A loop glutamate stands out at this site on the conjugal transfer protein TraR from Cupriavidus: in the starting model, arginine, tryptophan and valine side chains of an antibody Fv gather around it. Every structure and every verdict on binding here comes from calculation, and none from experiment.

Target sequence: MEGDMSHLNPEQLAALRGRLDARERELQPLYQQGRDRPSSNPAREPQDLVDTAEGVNEELDRAALQQHYRGELDDIAQARERMDAGEYGVCQDCEQEIPYERLLANPTATRCAPCQERRERTFAT

Starting Fv: VH: QVQLVQSGAEVKKPGASVKVSCKASGYPITWRLINWVRQATGQGLEWMGWMNPEDGDTGYAQKFQGRVTMTRNTSISTAYMELSSLRSEDTAVYYCARYGVITKTGGSGGFRVWGQGTTVTVSS VL: QSVLTQPPSVSAAPGQKVTISCSGSSSNIGSNDVYWYQQLPGTAPKLLIYSNSNRPNGIPDRFSGSKSGTSATLGITGLQTGDEADYYCGTRDDSFLGAYVFGGGTKLTVL

The two are predicted to dock like this:
Amino acid sequence: MEGDMSHLNPEQLAALRGRLDARERELQPLYQQGRDRPSSNPAREPQDLVDTAEGVNEELDRAALQQHYRGELDDIAQARERMDAGEYGVCQDCEQEIPYERLLANPTATRCAPCQERRERTFAT
Amino acid sequence: QVQLVQSGAEVKKPGASVKVSCKASGYPITWRLINWVRQATGQGLEWMGWMNPEDGDTGYAQKFQGRVTMTRNTSISTAYMELSSLRSEDTAVYYCARYGVITKTGGSGGFRVWGQGTTVTVSS
Amino acid sequence: QSVLTQPPSVSAAPGQKVTISCSGSSSNIGSNDVYWYQQLPGTAPKLLIYSNSNRPNGIPDRFSGSKSGTSATLGITGLQTGDEADYYCGTRDDSFLGAYVFGGGTKLTVL
Repeated sequence: MEGDMSHLNPEQLAALRGRLDARERELQPLYQQGRDRPSSNPAREPQDLVDTAEGVNEELDRAALQQHYRGELDDIAQARERMDAGEYGVCQDCEQEIPYERLLANPTATRCAPCQERRERTFAT
Repeated sequence: QVQLVQSGAEVKKPGASVKVSCKASGYPITWRLINWVRQATGQGLEWMGWMNPEDGDTGYAQKFQGRVTMTRNTSISTAYMELSSLRSEDTAVYYCARYGVITKTGGSGGFRVWGQGTTVTVSS
Repeated sequence: QSVLTQPPSVSAAPGQKVTISCSGSSSNIGSNDVYWYQQLPGTAPKLLIYSNSNRPNGIPDRFSGSKSGTSATLGITGLQTGDEADYYCGTRDDSFLGAYVFGGGTKLTVL
């Protein structure tokens, strides 16, 4: 440990990068599929009111899912930025170390469990 | 190249206020607390408080409660410390500092990053 | 009136060893990691020891730190004239989230 000040050793960081990479690989095609998929089949004529309503609901669900995938991809990118900057694994609010086991469960976490609970209580009002 | 750059020296009269700025570069300012520490001439380091740039939350040392206000403007990556009702014993160098990560592997390393200091002189 | 107590000064000849003590309480040193800072004249403080005993890159191994109970110690061996500085211990304090305290500082003179 010559001069390394992280509570996360290089193998642990490599494992966490691997989990981010694997999740990104799962998400990229799902996000890209939603972007590249043509909106409702334009060759499909005519559509009754029931089919039209189902088509609109399907597009709204697809858009919500695409937004969710975008959000996860953004979180992954931010986690990588923190790793590259040497800021990963430290709580944003109290600056205590985030335990490796918490990071394994949620590699994009920026807060320790107590600070995350405190923030969630604040927004629950 | 994480860096904190402070505003220039100030000369104030007793009873006035001073506001020192601390501009962060090399990282998003919302990632870490900004701490303020002062040092009177020939004296030790004195922690004044922290400010969380994400939400503006603060924690002040009891000695400064009621006289200090720490704020930020995240759009220009800048933190501020304002000390009011100045007295001659407030003559000091004022530093901003943040907890640092010292290696590219991450982790908490104490106050690694310090501004260059801002001299505030309170004289009648 | 510092929360953490350090001797005001220590001195020794080049090549010698010194130790600098830092005494606190259960709410600070007893519960939290200790950090040491070196301040050369006219400069901002510099982190010297983190998490009780670890050295940042660039700090030579003749600087060492330890903690026992509510006390911490900075050791400096092979003293050099460039080591002449003020040394501060610091740590979190449990009074509230994020609270921090410093020792009063120790002036090291190398004779």

The prefixes H: and L: mark the binder's heavy and light chains, each numbered sequentially, and target residues have no prefix. Each design is compared with its parent, the best design up to that point.

## Design 1: H:R32S

H:R32, in CDR-H1, forms a salt bridge with E87, hydrogen-bonds to its backbone, and lies against V90 and E95. Serine is predicted to be damaging, so arginine stays. The variant has no reliable pose, but a short, neutral side chain presumably cannot replace the charge pair.

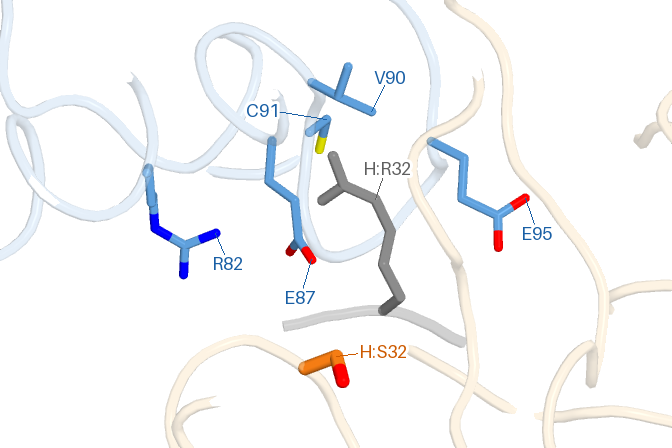
H:R32S near E87, V90 and E95, with the old side chain gray, the new one orange and target residues blue. These views use one predicted model apiece and draw its polar contacts as dashes; the text goes by what most predictions agree on, which may be fewer bonds.

## Design 2: H:I102V

H:I102, in CDR-H3, makes no consistent contact with the target. The calculation favors valine, and this design becomes the parent. H:V102 only grazes the target's histidine H7, which is too little to explain the gain.

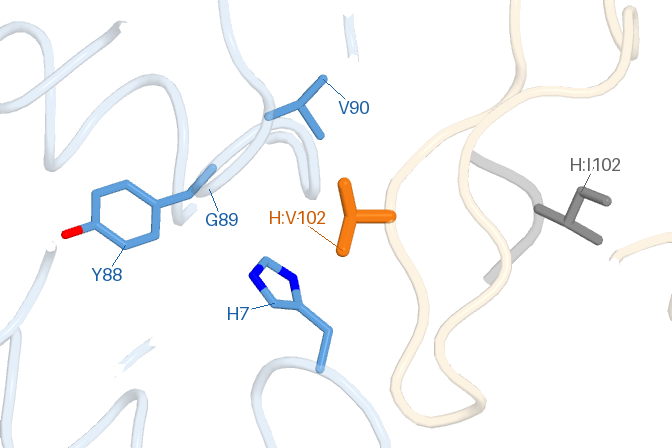
H:I102V with target residues H7, Y88, G89 and V90.

## Design 3: H:G106A

H:G106, in CDR-H3, brushes S6. Alanine is predicted to be tolerated, and the parent is unchanged. The same light contact remains, suggesting room for a methyl group but little for it to do.

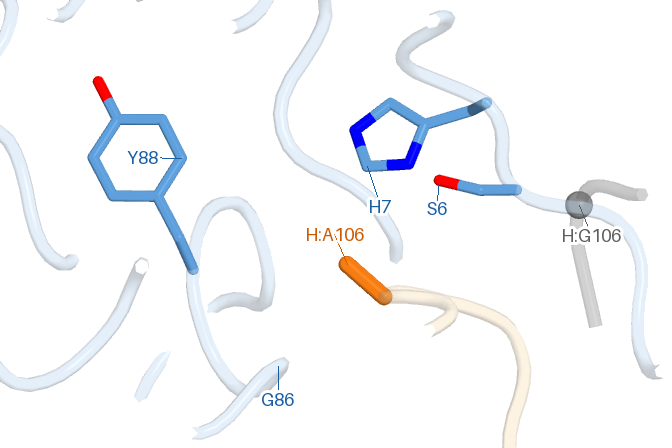
H:G106A with target residues S6, H7, G86 and Y88.

## Design 4: H:Y99P

H:Y99, in CDR-H3, rests against E95. Proline is strongly disfavored by the calculation and is dropped. No dependable pose emerges. Proline removes the aromatic surface and restricts the backbone, and either could unsettle the loop.

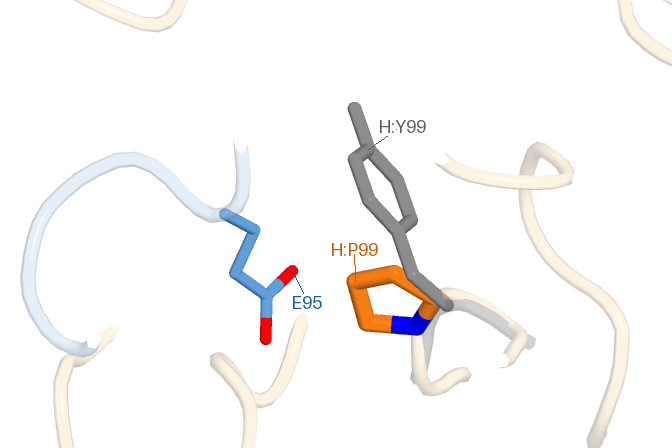
H:Y99P beside target E95.

## Design 5: H:V102Q

The parent's H:V102 just reaches target H7. Glutamine is predicted to be tolerated without benefit, so valine remains. H:Q102 skims A85 and G86 instead, apparently trading one marginal contact for others.

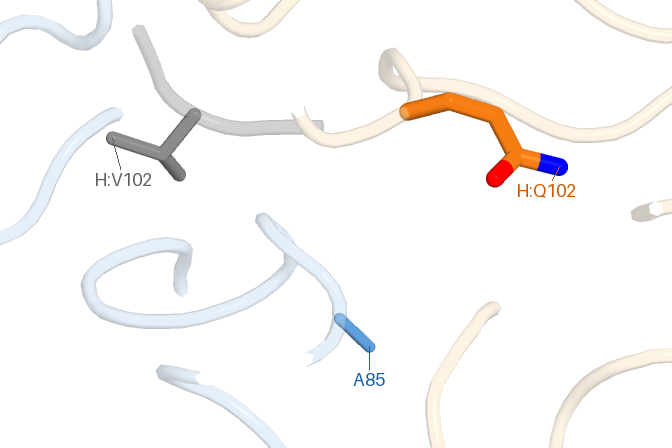
H:V102Q beside target A85.

## Design 6: H:R32Y

In this parent, H:R32 pairs with E87 and leans on V90. Tyrosine is predicted to be severely damaging and is not kept. The binder cannot be placed with confidence. Since small serine also lost ground, the missing positive charge is a likelier cause than size alone.

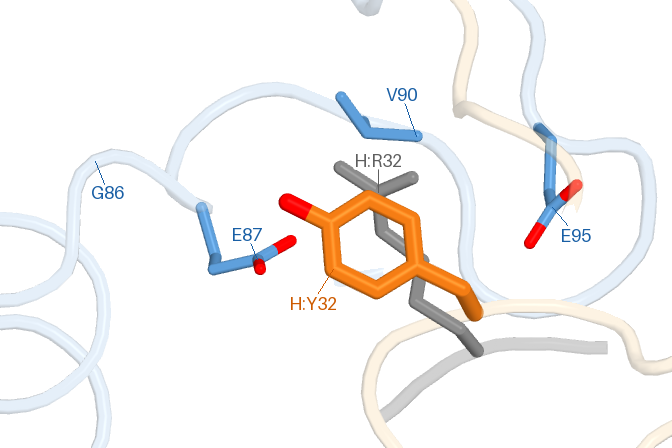
H:R32Y with target G86, E87, V90 and E95.

## Design 7: H:L33S

H:L33, in CDR-H1, sits against E95 and hydrogen-bonds to it through the binder's backbone. The calculation disfavors serine, and leucine stays. The new contacts are uncertain. Serine could in principle make the same backbone bond, so the loss probably reflects leucine's nonpolar bulk.

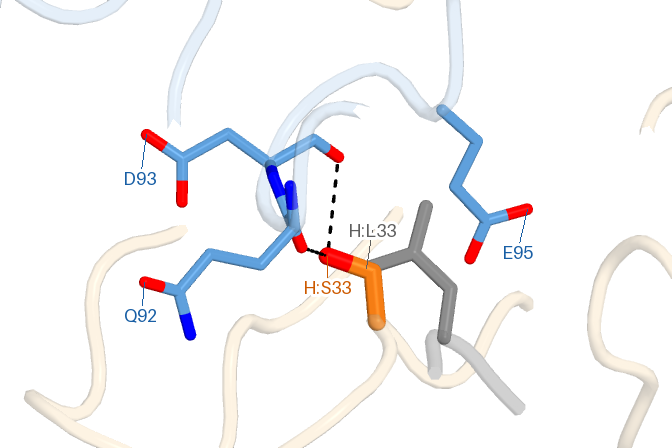
H:L33S with target Q92, D93 and E95.

## Design 8: H:R32S

This mutation returns on the parent carrying H:V102, where H:R32 contacts E87 and V90. Here it is predicted to be severely damaging, and the parent stands. Again there is no trustworthy pose. A penalty in both backgrounds supports the inference that this acidic patch needs arginine's charge and reach.

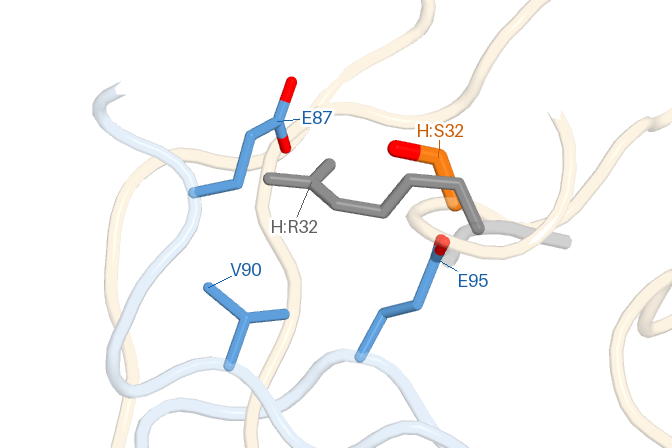
H:R32S with target E87, V90 and E95.

## Design 9: H:G106E

H:G106 has only its glancing contact with S6. Glutamate is predicted to be tolerated, with no gain to carry forward. It lightly touches M5 and S6, while H:S108 gains a hydrogen bond to E97 and H:V101 loses its packing against E87. Accepting both alanine and glutamate suggests a position at the rim of the interface.

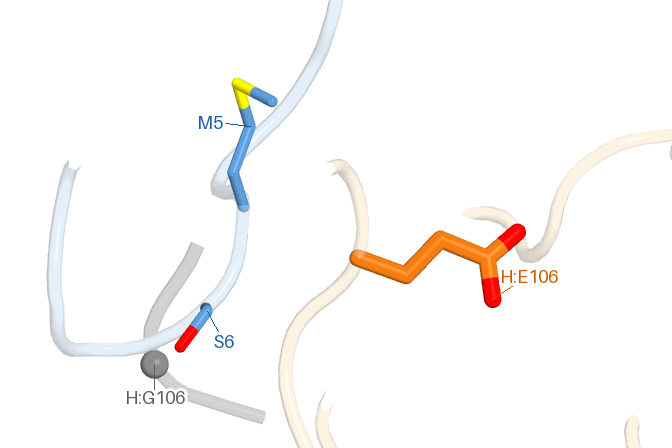
H:G106E beside target M5 and S6.

## Design 10: H:R98Q

H:R98, at the base of CDR-H3, forms its own salt bridge with E87. The calculation strongly disfavors glutamine, so arginine is retained. The pose is unresolved. Glutamine can donate hydrogen bonds but is shorter and uncharged, which probably makes it a poor partner for this carboxylate.

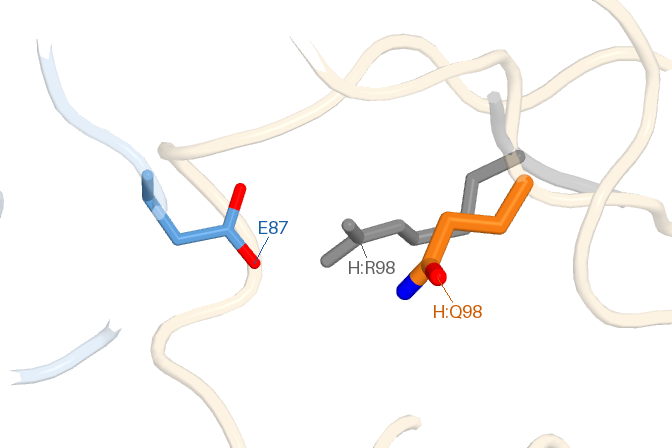
H:R98Q beside target E87.

## Design 11: H:E54D

H:E54, in CDR-H2, makes only faint contact with Q92 in this parent. Aspartate is predicted to be advantageous and joins H:V102 in the new parent. H:D54 hydrogen-bonds to Q92 and nestles against it. Elsewhere, H:R32 gains a salt bridge with E95, and H:V101 loses its packing against E87. The charge is unchanged, so the shorter side chain probably just fits better beside Q92.

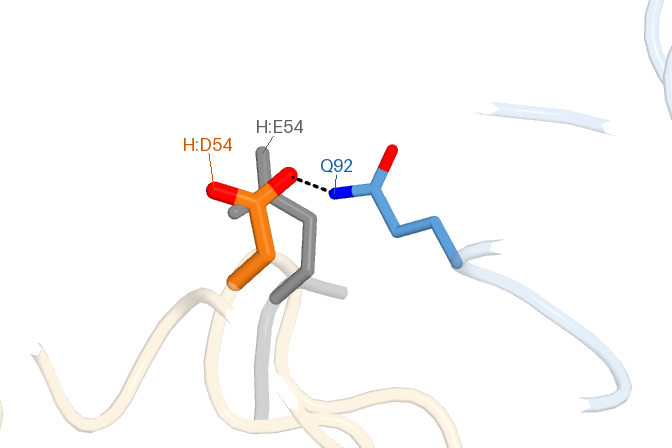
H:E54D beside target Q92.

## Design 12: H:R32F/H:S108M

H:R32 now bridges E87 and E95, and H:S108, in CDR-H3, hydrogen-bonds to the E95 backbone. The pair of mutations is predicted to be highly damaging, and neither is kept. No reliable pose is found. Both replace polar contacts with nonpolar side chains. Earlier results make H:R32F a suspect, but its share cannot be separated from that of H:S108M.

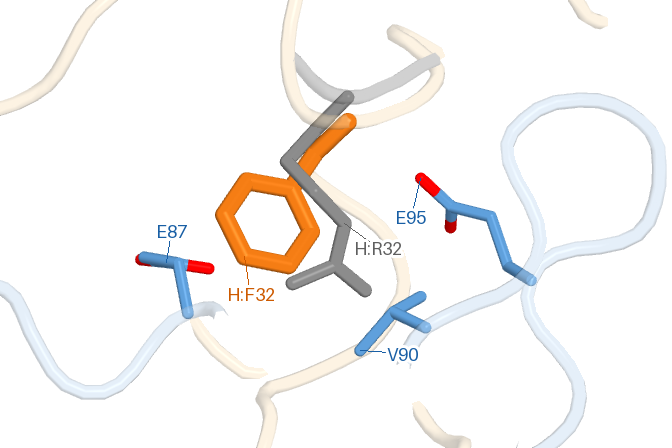
H:R32F with target E87, V90 and E95.

## Design 13: H:R112Y/L:Y50W

H:R112, in CDR-H3, has no stable target contact, while the framework residue L:Y50 hydrogen-bonds to the D4 backbone. The combination is favored by the calculation, and both mutations enter the parent.

H:Y112 also lacks a stable contact, and L:W50 lies against M5. H:V101 and H:V102 gain packing against E87, while L:N57 loses a backbone hydrogen bond to D4. Added packing may outweigh the lost hydrogen bonds, since an indole suits methionine, but neither mutation can be credited alone.

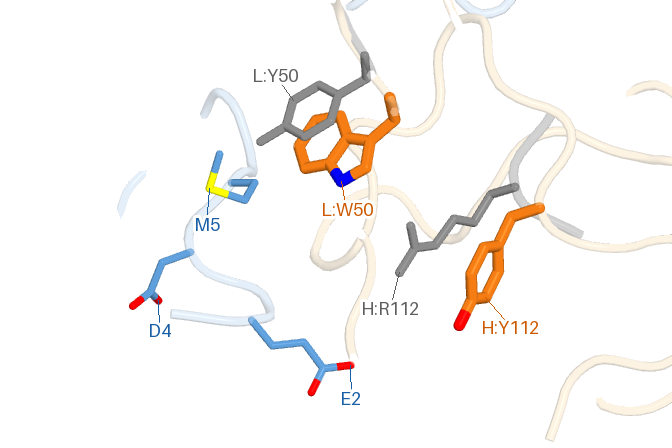
H:R112Y/L:Y50W with target E2, D4 and M5.

## Design 14: H:W31R

H:W31, in CDR-H1, covers the helical residues E81, R82 and A85, along with E87. Arginine is predicted to be severely damaging, so tryptophan stays. The variant has no convincing placement. Despite the nearby acids, this surface seems to need a broad ring, and R82 may repel an added positive charge.

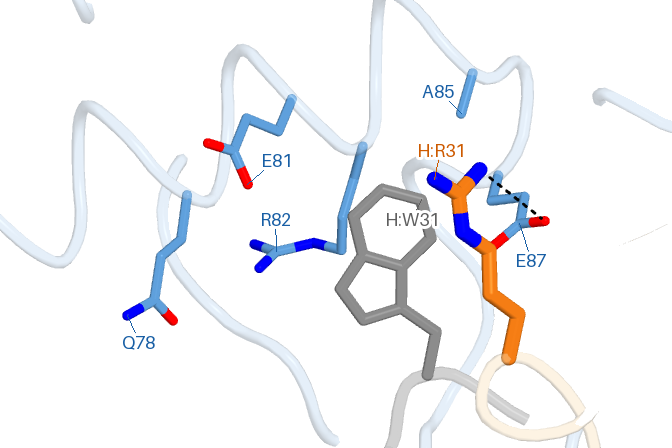
H:W31R with target E81, R82, A85 and E87.

## Design 15: L:R92P/L:L97F

In CDR-L3, L:R92 hydrogen-bonds to the C94 backbone and lies along Q96, while L:L97 rests on C94 and C115. The calculation strongly disfavors this design, and the parent is kept.

L:P92 has no lasting target contact, and L:F97 spreads over D93, C94, C115 and R118. H:S108 gains a hydrogen bond to Q96, but packing is lost between H:D54 and Q92 and between L:W50 and M5. Proline may distort the loop, or phenylalanine may displace the binder; this design cannot distinguish the two.

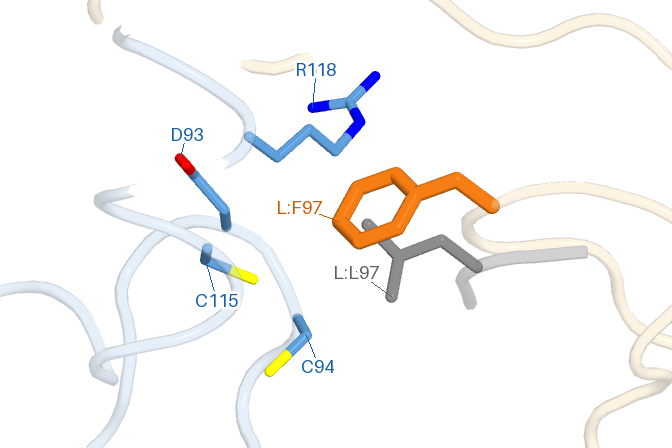
L:L97F with target D93, C94, C115 and R118.

## Design 16: H:V102Q/L:R92Q

H:V102 now sits against E87 and V90, and L:R92 contacts C94 and Q96. Together the glutamines are predicted to be damaging, and neither is adopted.

H:Q102 only grazes target S6, H7, G86 and E97, while L:Q92 hydrogen-bonds to Q96. The backbone hydrogen bond between H:T103 and G86 disappears. H:V102Q was tolerated earlier, but valine then had less packing to lose, so either mutation could be responsible.

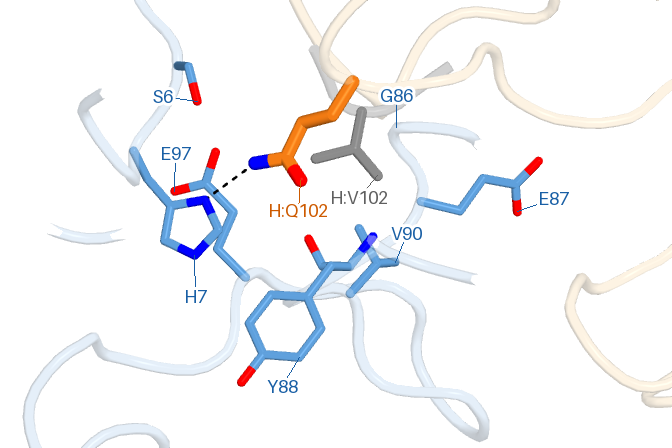
H:V102Q with target residues S6, H7, G86, E87, V90 and E97.

## What the target wants

The best-ranked variant is design 13, carrying H:E54D/H:I102V/H:R112Y/L:Y50W. The calculation favors it far above the start, although its predicted interface is only moderately confident.

Final Fv: VH: QVQLVQSGAEVKKPGASVKVSCKASGYPITWRLINWVRQATGQGLEWMGWMNPDDGDTGYAQKFQGRVTMTRNTSISTAYMELSSLRSEDTAVYYCARYGVVTKTGGSGGFYVWGQGTTVTVSS VL: QSVLTQPPSVSAAPGQKVTISCSGSSSNIGSNDVYWYQQLPGTAPKLLIWSNSNRPNGIPDRFSGSKSGTSATLGITGLQTGDEADYYCGTRDDSFLGAYVFGGGTKLTVL

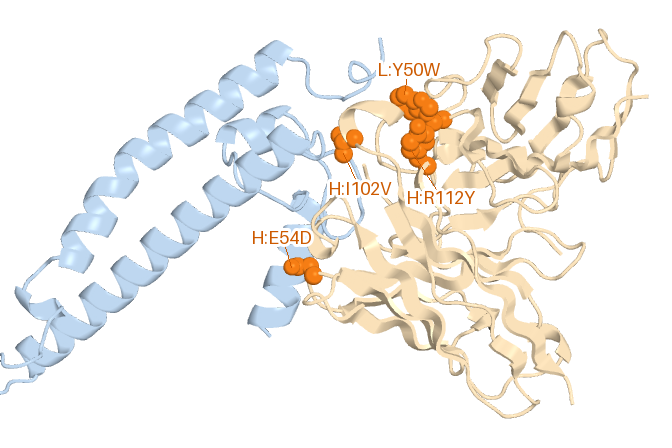
The whole final complex, with the target pale blue, the binder pale orange and side chains that differ from the start as orange spheres.

The predictions favor long, positive side chains facing the target's acidic loop: H:R32 for E87 and E95, and H:R98 for E87. Around these charges they favor aromatic or nonpolar bulk, with H:W31 on the helix and H:L33 and H:Y99 against E95. At H:54, the shorter acid is preferred beside Q92.

The best model also places a compact valine at H:102 against E87 and V90, L:W50 against M5, and L:R92 and L:L97 by C94. The light-chain preferences are less certain because they rest on paired mutations. H:106 appears permissive, accepting alanine or glutamate.

The predictions argue against removing the charge at H:32 or H:98, replacing the H:31 ring with arginine, shrinking H:33 to serine, or putting proline at H:99.